Editing a nanobody against a nucleotidyltransferase domain-containing protein

The target was a nucleotidyltransferase domain-containing protein, with the sequence: MTRDIQPLLRKIVEILVTEYQPERIILFGSRAYGESDRTSDIDLLILKETDKSFPKRWAEVCELTAEIVGTIPFSPLVITPAELEKRCAKGDQFFEEILTRGKVLYARRG

The starting nanobody, numbered sequentially along its chain, was: QVQLQESGGGLVQAGGSLRLSCAASGSFGIPSLLTWYRQAPGKQREWVATMDHIGFAFYASSVEGRFTLSRDNAKNTVYLQMNSLKPEDTAVYYCNLMTPRDEYWGQGTQVTVSS

A model of the two together, with the target as the first chain:
């Protein structure tokens, strides 16, 4: 039985919603699919409307969450809704899997 | 300590191609991002392309469709294939590695595209 990371995930979501204001946060990878152990990465897809470059978005999320995640492997994938739509239109199986098997942790209403 | 070494720059005519390499040595944290930036004289440094730790590539709109990232994990090297080069692609190209706690830069490689 893997350690329960739900309290940690809630704290990460709370900080991102408060300080970053994303459109959606989706947990994917082994922790979402029931295949994790205590060393598994926390893999988050973070949808955020922004004109910042990909590395700047990544750096911002990592800075906001650094104290909470500590040494746990944390892998934010920060993309815009338009970028996600473009990938799905091309039939990208990786993003399609995230959208069908991932766990939505947060979605902004309208 | 991480060291980055760019190579593959040079002079090429418009419409030509070049392949840049960024070889990384040393130990660094995971996850990490490997990014190409470029800077023309008198202009701000501009994001070109990023390969994330999973292996996905993201491109600035000005180069999408013309530039392609790939990597060779055995050589710990990321490549930037630059096709259909234009004079406005002339710049010093810098390799950057970013981890959650640290950022590393190469010294740059010059790309010059003549008309």

All structures and binding effects described here were computed, and none was measured.

The first design changed the binder's L to F at position 33 in CDR1 and F to Y at position 58 in CDR2. The pair was predicted to be strongly deleterious. Binder L33 had rested against target F54, P55 and W58, and binder F58 against target F54, L77 and I79. Extra bulk or a hydroxyl could have disturbed these nonpolar surfaces, but the variant had no reliable placement in which to check.

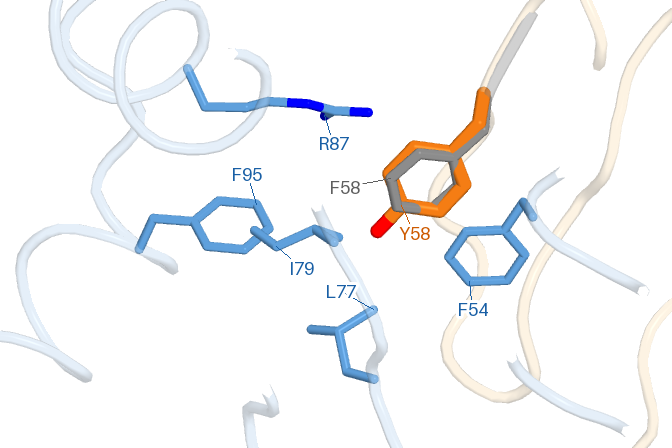
F to Y at binder position 58, laid onto the earlier design's pose near target F54, L77 and I79, with the old side chain gray, the new one orange and target residues blue. Throughout, dashed lines are the polar contacts of just the one model drawn; a bond that most other predictions lack is treated as absent in the text.

An edit of S to Y at position 32, in CDR1, was predicted to be beneficial, and this design became the current lead. Like the serine, the tyrosine only grazed target W58. Nearby, binder I30 gained contact with target P73, while binder I54 lost target F28 and F94, and binder F56 lost target F95. The ring may have acted indirectly by shaping CDR1, since its own contacts did not explain the gain.

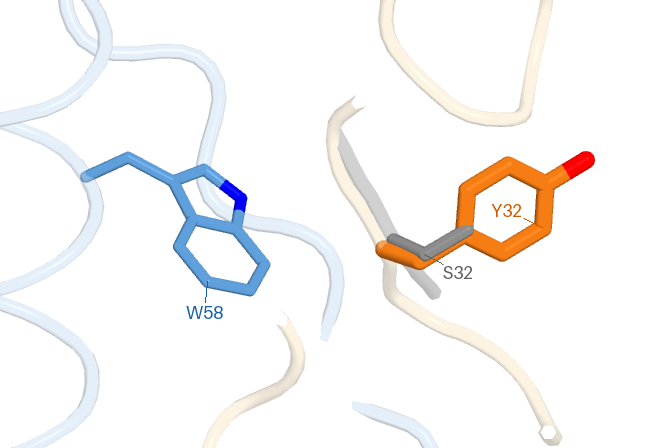
S to Y at binder position 32, beside target W58.

Next came P to N at position 31 in CDR1, with M to L at position 98 in CDR3, for a predicted effect that was strongly deleterious. Binder P31 had lain against target W58, whereas the asparagine formed a hydrogen bond to the backbone of target F74. Binder M98 had reached target P55, W58 and A59, but the shorter leucine kept only W58. Both sites gave up nonpolar contact, so either could have been responsible.

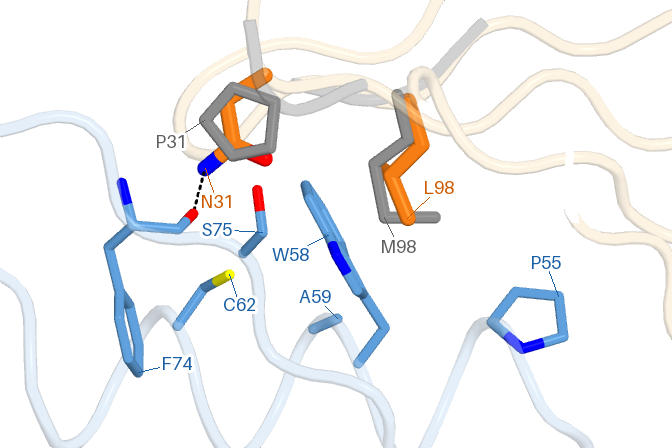
P to N at binder position 31 and M to L at 98, with target P55, W58, A59 and F74.

Changing T to V at position 35 in CDR1 and P to Y at position 100 in CDR3 was predicted to be deleterious. The valine settled against target P55, which the threonine had only brushed. Binder P100 had contacted target W58 and C62; the tyrosine left W58, lay along C62, A66 and V69, and hydrogen-bonded to T65. Those additions may not have made up for losing W58 and the proline's rigidity, though the two edits were not separated.

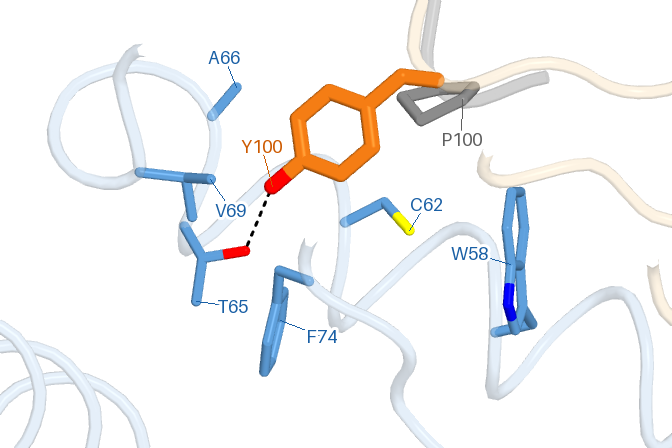
P to Y at binder position 100, among target W58, C62, T65, A66 and V69.

The following design combined L to G at position 33 with F to Y at position 56 in CDR2. It was predicted to be strongly deleterious, and no dependable pose emerged. Glycine removed the side chain that had covered target F54, P55 and W58, while tyrosine added a hydroxyl to a ring that had met target F94. Stripping hydrophobic surface from position 33 was a plausible cause, but an unproven one.

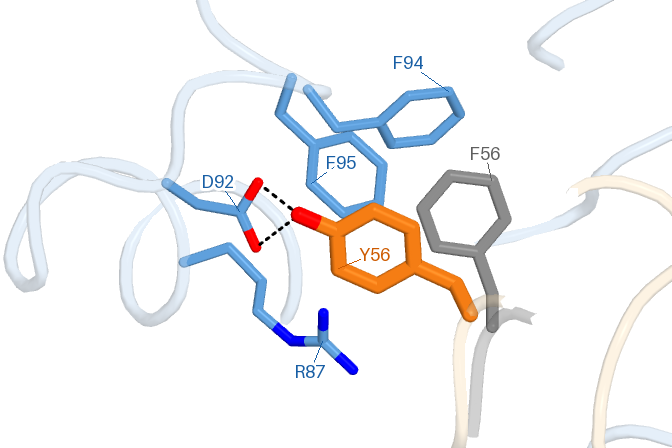
F to Y at binder position 56, near target R87, F94 and F95.

P to N at position 31 was then made alone, and the prediction was strongly deleterious. Again the binder traded contact with target W58 for a hydrogen bond to the backbone of target F74. This edit was therefore sufficient for a large predicted loss without any change at position 98. Proline both restrains a loop and sits well against aromatic rings, and the new bond apparently replaced neither service.

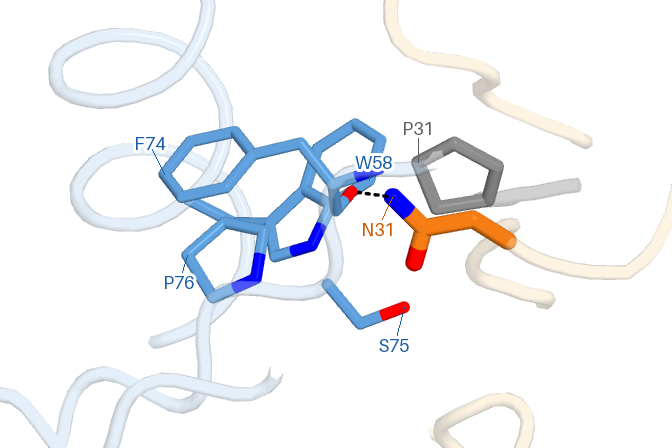
P to N at binder position 31, with target W58, F74 and S75.

F to W at position 58, paired with M to V at position 98, was predicted to be strongly deleterious. The binder's tryptophan kept target F54 and I79, left L77, and spread onto E83, R87 and F95. The valine held target W58 but not P55 or A59. Elsewhere, binder F56 regained target F95 and binder H53 lost its hydrogen bond to target S75. The larger ring may have displaced CDR2, or the short valine may have left a gap.

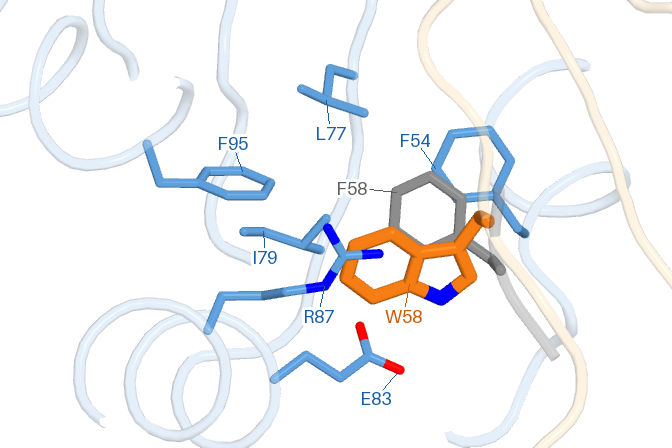
F to W at binder position 58, among target F54, L77, I79, E83, R87 and F95.

For I to N at position 54, in CDR2, the predicted effect was neutral. The isoleucine had been only marginally in touch with target D43, and the asparagine found no stable partner. Binder P31 picked up target P73, while binder F58 lost target I79. A side chain so little engaged could apparently become polar at little cost.

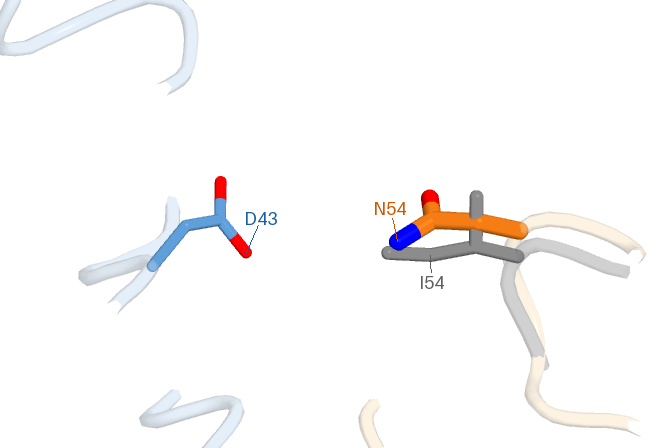
I to N at binder position 54, near target D43.

Two CDR3 edits followed, M to I at position 98 and P to I at position 100. Together they were predicted to be strongly deleterious. Binder I98 retained target W58 without reaching P55 or A59, and binder I100 only skimmed W58, where proline had engaged both W58 and C62. The contact of binder I30 with target P73 and the bond from binder H53 to target S75 also disappeared. Branched isoleucines seemed to fit this target helix less well than the original pair.

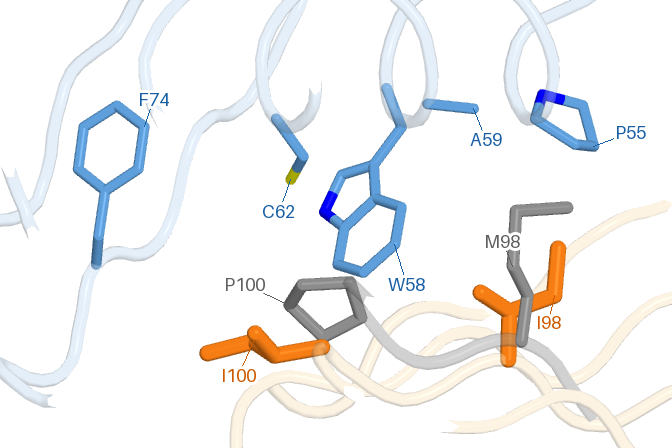
M to I at binder position 98 and P to I at 100, facing target P55, W58, A59 and C62.

An edit of I to E at position 54 was predicted to be neutral. Where isoleucine had grazed target D43, the glutamate put a negative charge close to both target D41 and D43. Binder H53 switched its hydrogen bond from target S75 to D41. Repulsion would ordinarily be expected here, but a loosely engaged side chain may have had enough solvent around it to soften the effect.

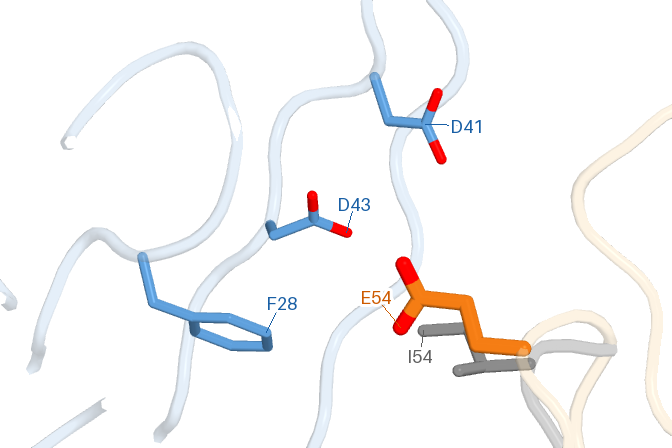
I to E at binder position 54, near target F28, D41 and D43.

The next design carried T to Y at position 35 and F to Y at position 58. Its predicted effect was strongly deleterious, and it could not be placed with confidence. Binder T35 had just reached target P55, where a large ring might not fit, and binder F58 had occupied the nonpolar patch of target F54, L77 and I79. Both designs with tyrosine at 58 lacked a reliable pose, which cast suspicion on the hydroxyl, although each had a second edit.

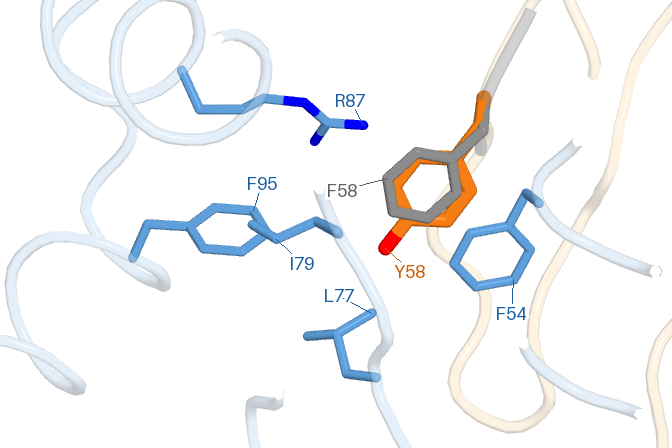
F to Y at binder position 58, laid onto the earlier design's pose beside target F54, L77 and I79.

Changing Y to V at position 32 was predicted to be strongly deleterious. The tyrosine's slight contact with target W58 vanished, as did the contact between binder I30 and target P73 that had arrived with it. With both serine and valine faring worse than tyrosine, the large ring seemed to matter, perhaps as a support for the CDR1 loop.

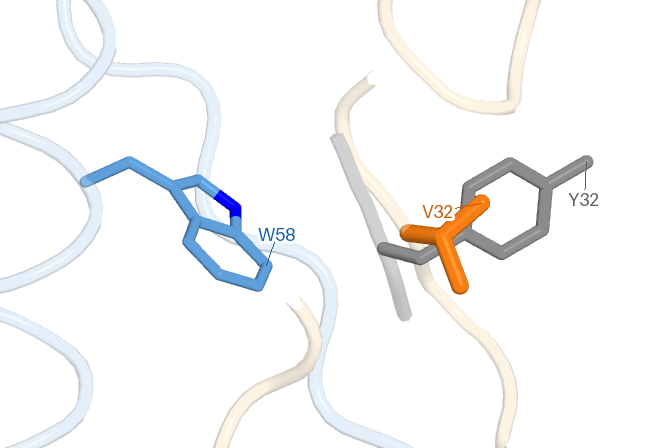
Y to V at binder position 32, beside target W58.

P to F at position 31 gave a strongly deleterious prediction. The phenylalanine left target W58 for D41, P73 and S75, and binder I30 lost its hold on target P73. A polar and an aromatic replacement had now both fared badly, and both had abandoned W58. That suggested a need for proline's compact shape or backbone constraint, beyond simple hydrophobicity.

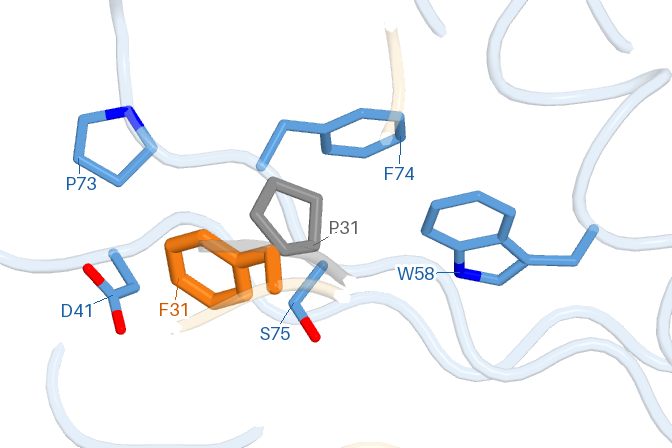
P to F at binder position 31, with target D41, W58, P73 and S75.

Another design joined L to I at position 33 with D to M at position 52 in CDR2. It was predicted to be beneficial and became the current lead, keeping Y32. The isoleucine retained target P55 and W58 but released F54. The aspartate had scarcely reached target L77, whereas methionine lay against target F54, S75 and L77. Binder P31 also gained target P73, binder H53 bonded to target D41, and binder I54 regained target F28. Replacing a charge with a flexible nonpolar chain made chemical sense on this patch, but the credit belonged to the pair.

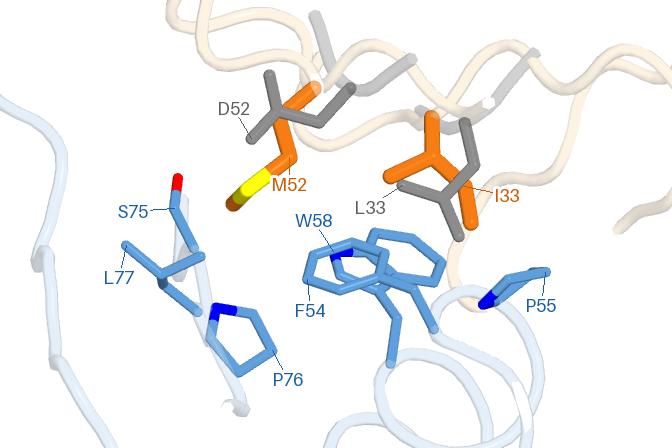
L to I at binder position 33 and D to M at 52, against target F54, P55, W58, S75 and L77.

T to I at position 50, in CDR2, was predicted to be strongly deleterious. The isoleucine kept the threonine's contact with target F54 and added P55, but the binder's framework residue W47 lost target S53, F54 and P55. The bulkier side chain probably crowded out the tryptophan, sacrificing a broad contact for a small one.

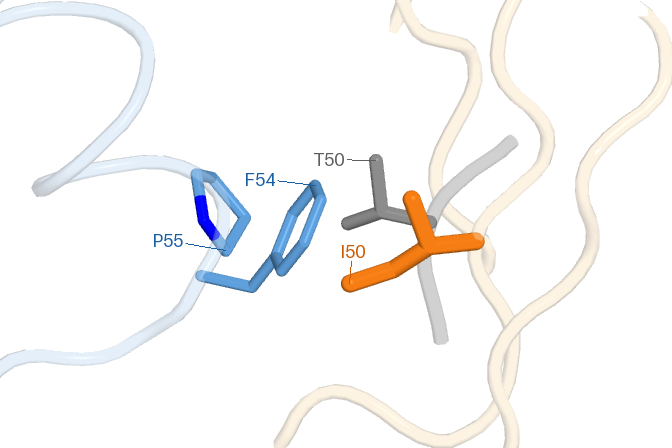
T to I at binder position 50, beside target F54 and P55.

With T to Y at position 99, in CDR3, the prediction was neutral. Both side chains made only glancing contact with target W58, and the one addition was binder H53 leaning against target D41. Position 99 appeared to lie outside the close-fitting surface, leaving room for a ring but little for it to do.

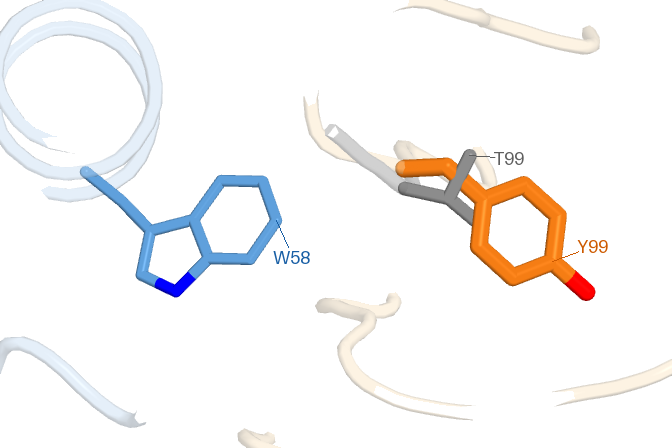
T to Y at binder position 99, near target W58.

An edit of I to L at position 30, in CDR1, was predicted to be neutral. Leucine sat against target P73 as isoleucine had, although neighboring binder P31 lost contact with that residue. This target loop seemed to accept either branching pattern.

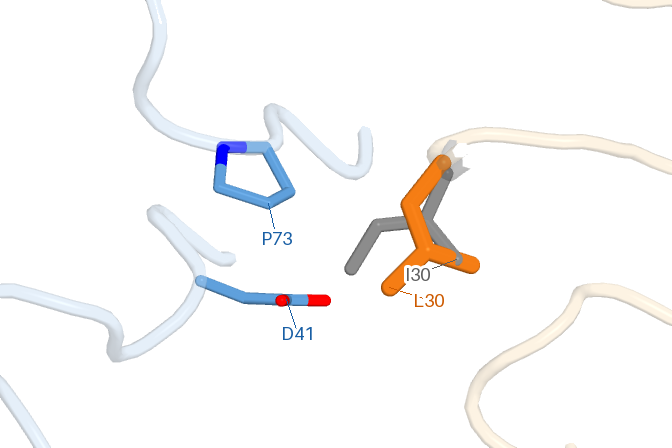
I to L at binder position 30, with target D41 and P73.

Combining I to V at position 30 with T to N at position 99 was predicted to be neutral. The smaller valine still reached target P73, and the asparagine stayed at the fringe of target W58, like the threonine before it. The result supported the view that both positions had some latitude.

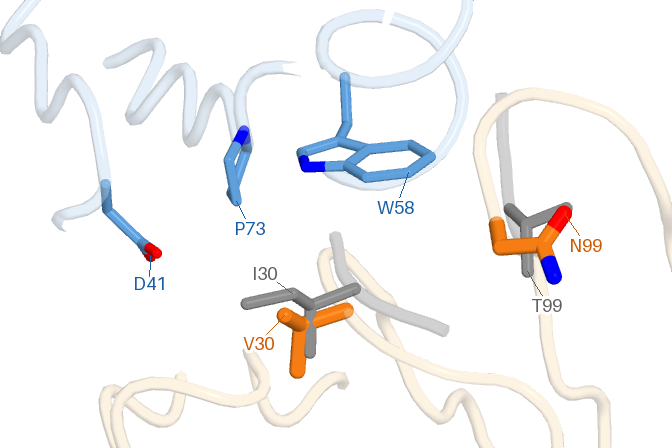
I to V at binder position 30 and T to N at 99, with target D41, W58 and P73.

I to V at position 33, together with P to G at position 100, was predicted to be deleterious. The valine kept target W58 but lost P55, and the glycine only brushed W58 and C62, where proline had sat firmly on W58. Binder T35 and M98 gained target P55 and binder P31 gained target S75, while binder I30 lost target P73 and binder M52 lost target S75. Shrinking both side chains may have loosened the fit around the helix, with glycine also making CDR3 more mobile.

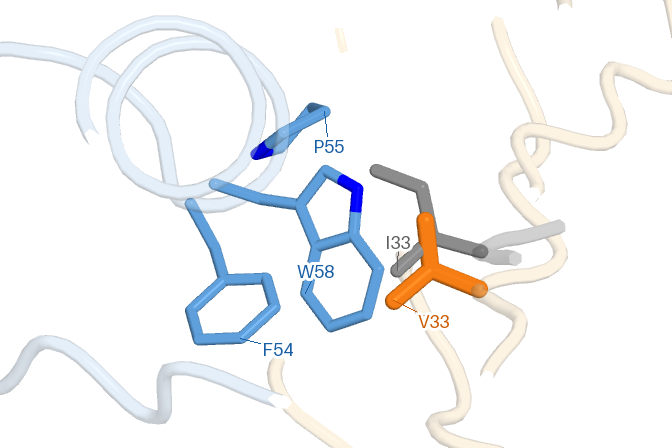
I to V at binder position 33, facing target F54, P55 and W58.

The best design overall carried S to Y at position 32, L to I at position 33 and D to M at position 52. It was predicted to bind far better than the starting nanobody, with a confidently modelled interface. Its sequence was: QVQLQESGGGLVQAGGSLRLSCAASGSFGIPYILTWYRQAPGKQREWVATMMHIGFAFYASSVEGRFTLSRDNAKNTVYLQMNSLKPEDTAVYYCNLMTPRDEYWGQGTQVTVSS

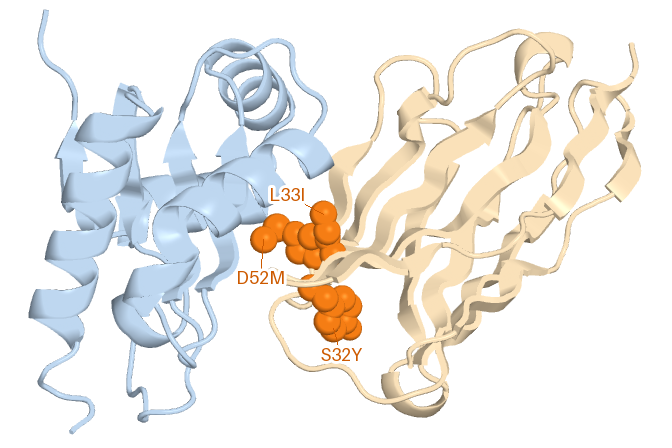
The whole final complex, with the target pale blue, the binder pale orange and the side chains that differ from the start as orange spheres.

The predictions favored a closely fitted, mostly nonpolar cover for the target helix bearing F54, P55, W58 and A59. Binder P31, I33, M98 and P100 gathered around target W58, while binder W47, T50, M52 and F58 met target F54. That meant proline at 31, a medium aliphatic residue at 33, a small residue at 50 that left room for W47, and a flexible nonpolar chain at 52 reaching target L77. Tyrosine was favored at 32 despite little direct contact. The predictions also supported keeping F56, F58, M98 and P100, though these were changed only in combination with other edits.

Beyond the helix, binder F56 lay against target L77, R87, F94 and F95. Binder H53 hydrogen-bonded to target D41 and S75, the backbone of binder A57 bonded to target R87, and binder E64 formed a salt bridge with target K86; these three polar positions were never edited. Position 30 accepted each aliphatic residue tried against target P73, and positions 54 and 99 tolerated quite different side chains without predicted gain. The predictions argued against replacing P31, shrinking Y32 or enlarging T50 and, less conclusively, against tyrosine or tryptophan at 58, shorter chains at 98 and large size changes at 33. New contacts were not favored when they came at the expense of the fit around target F54, P55 and W58.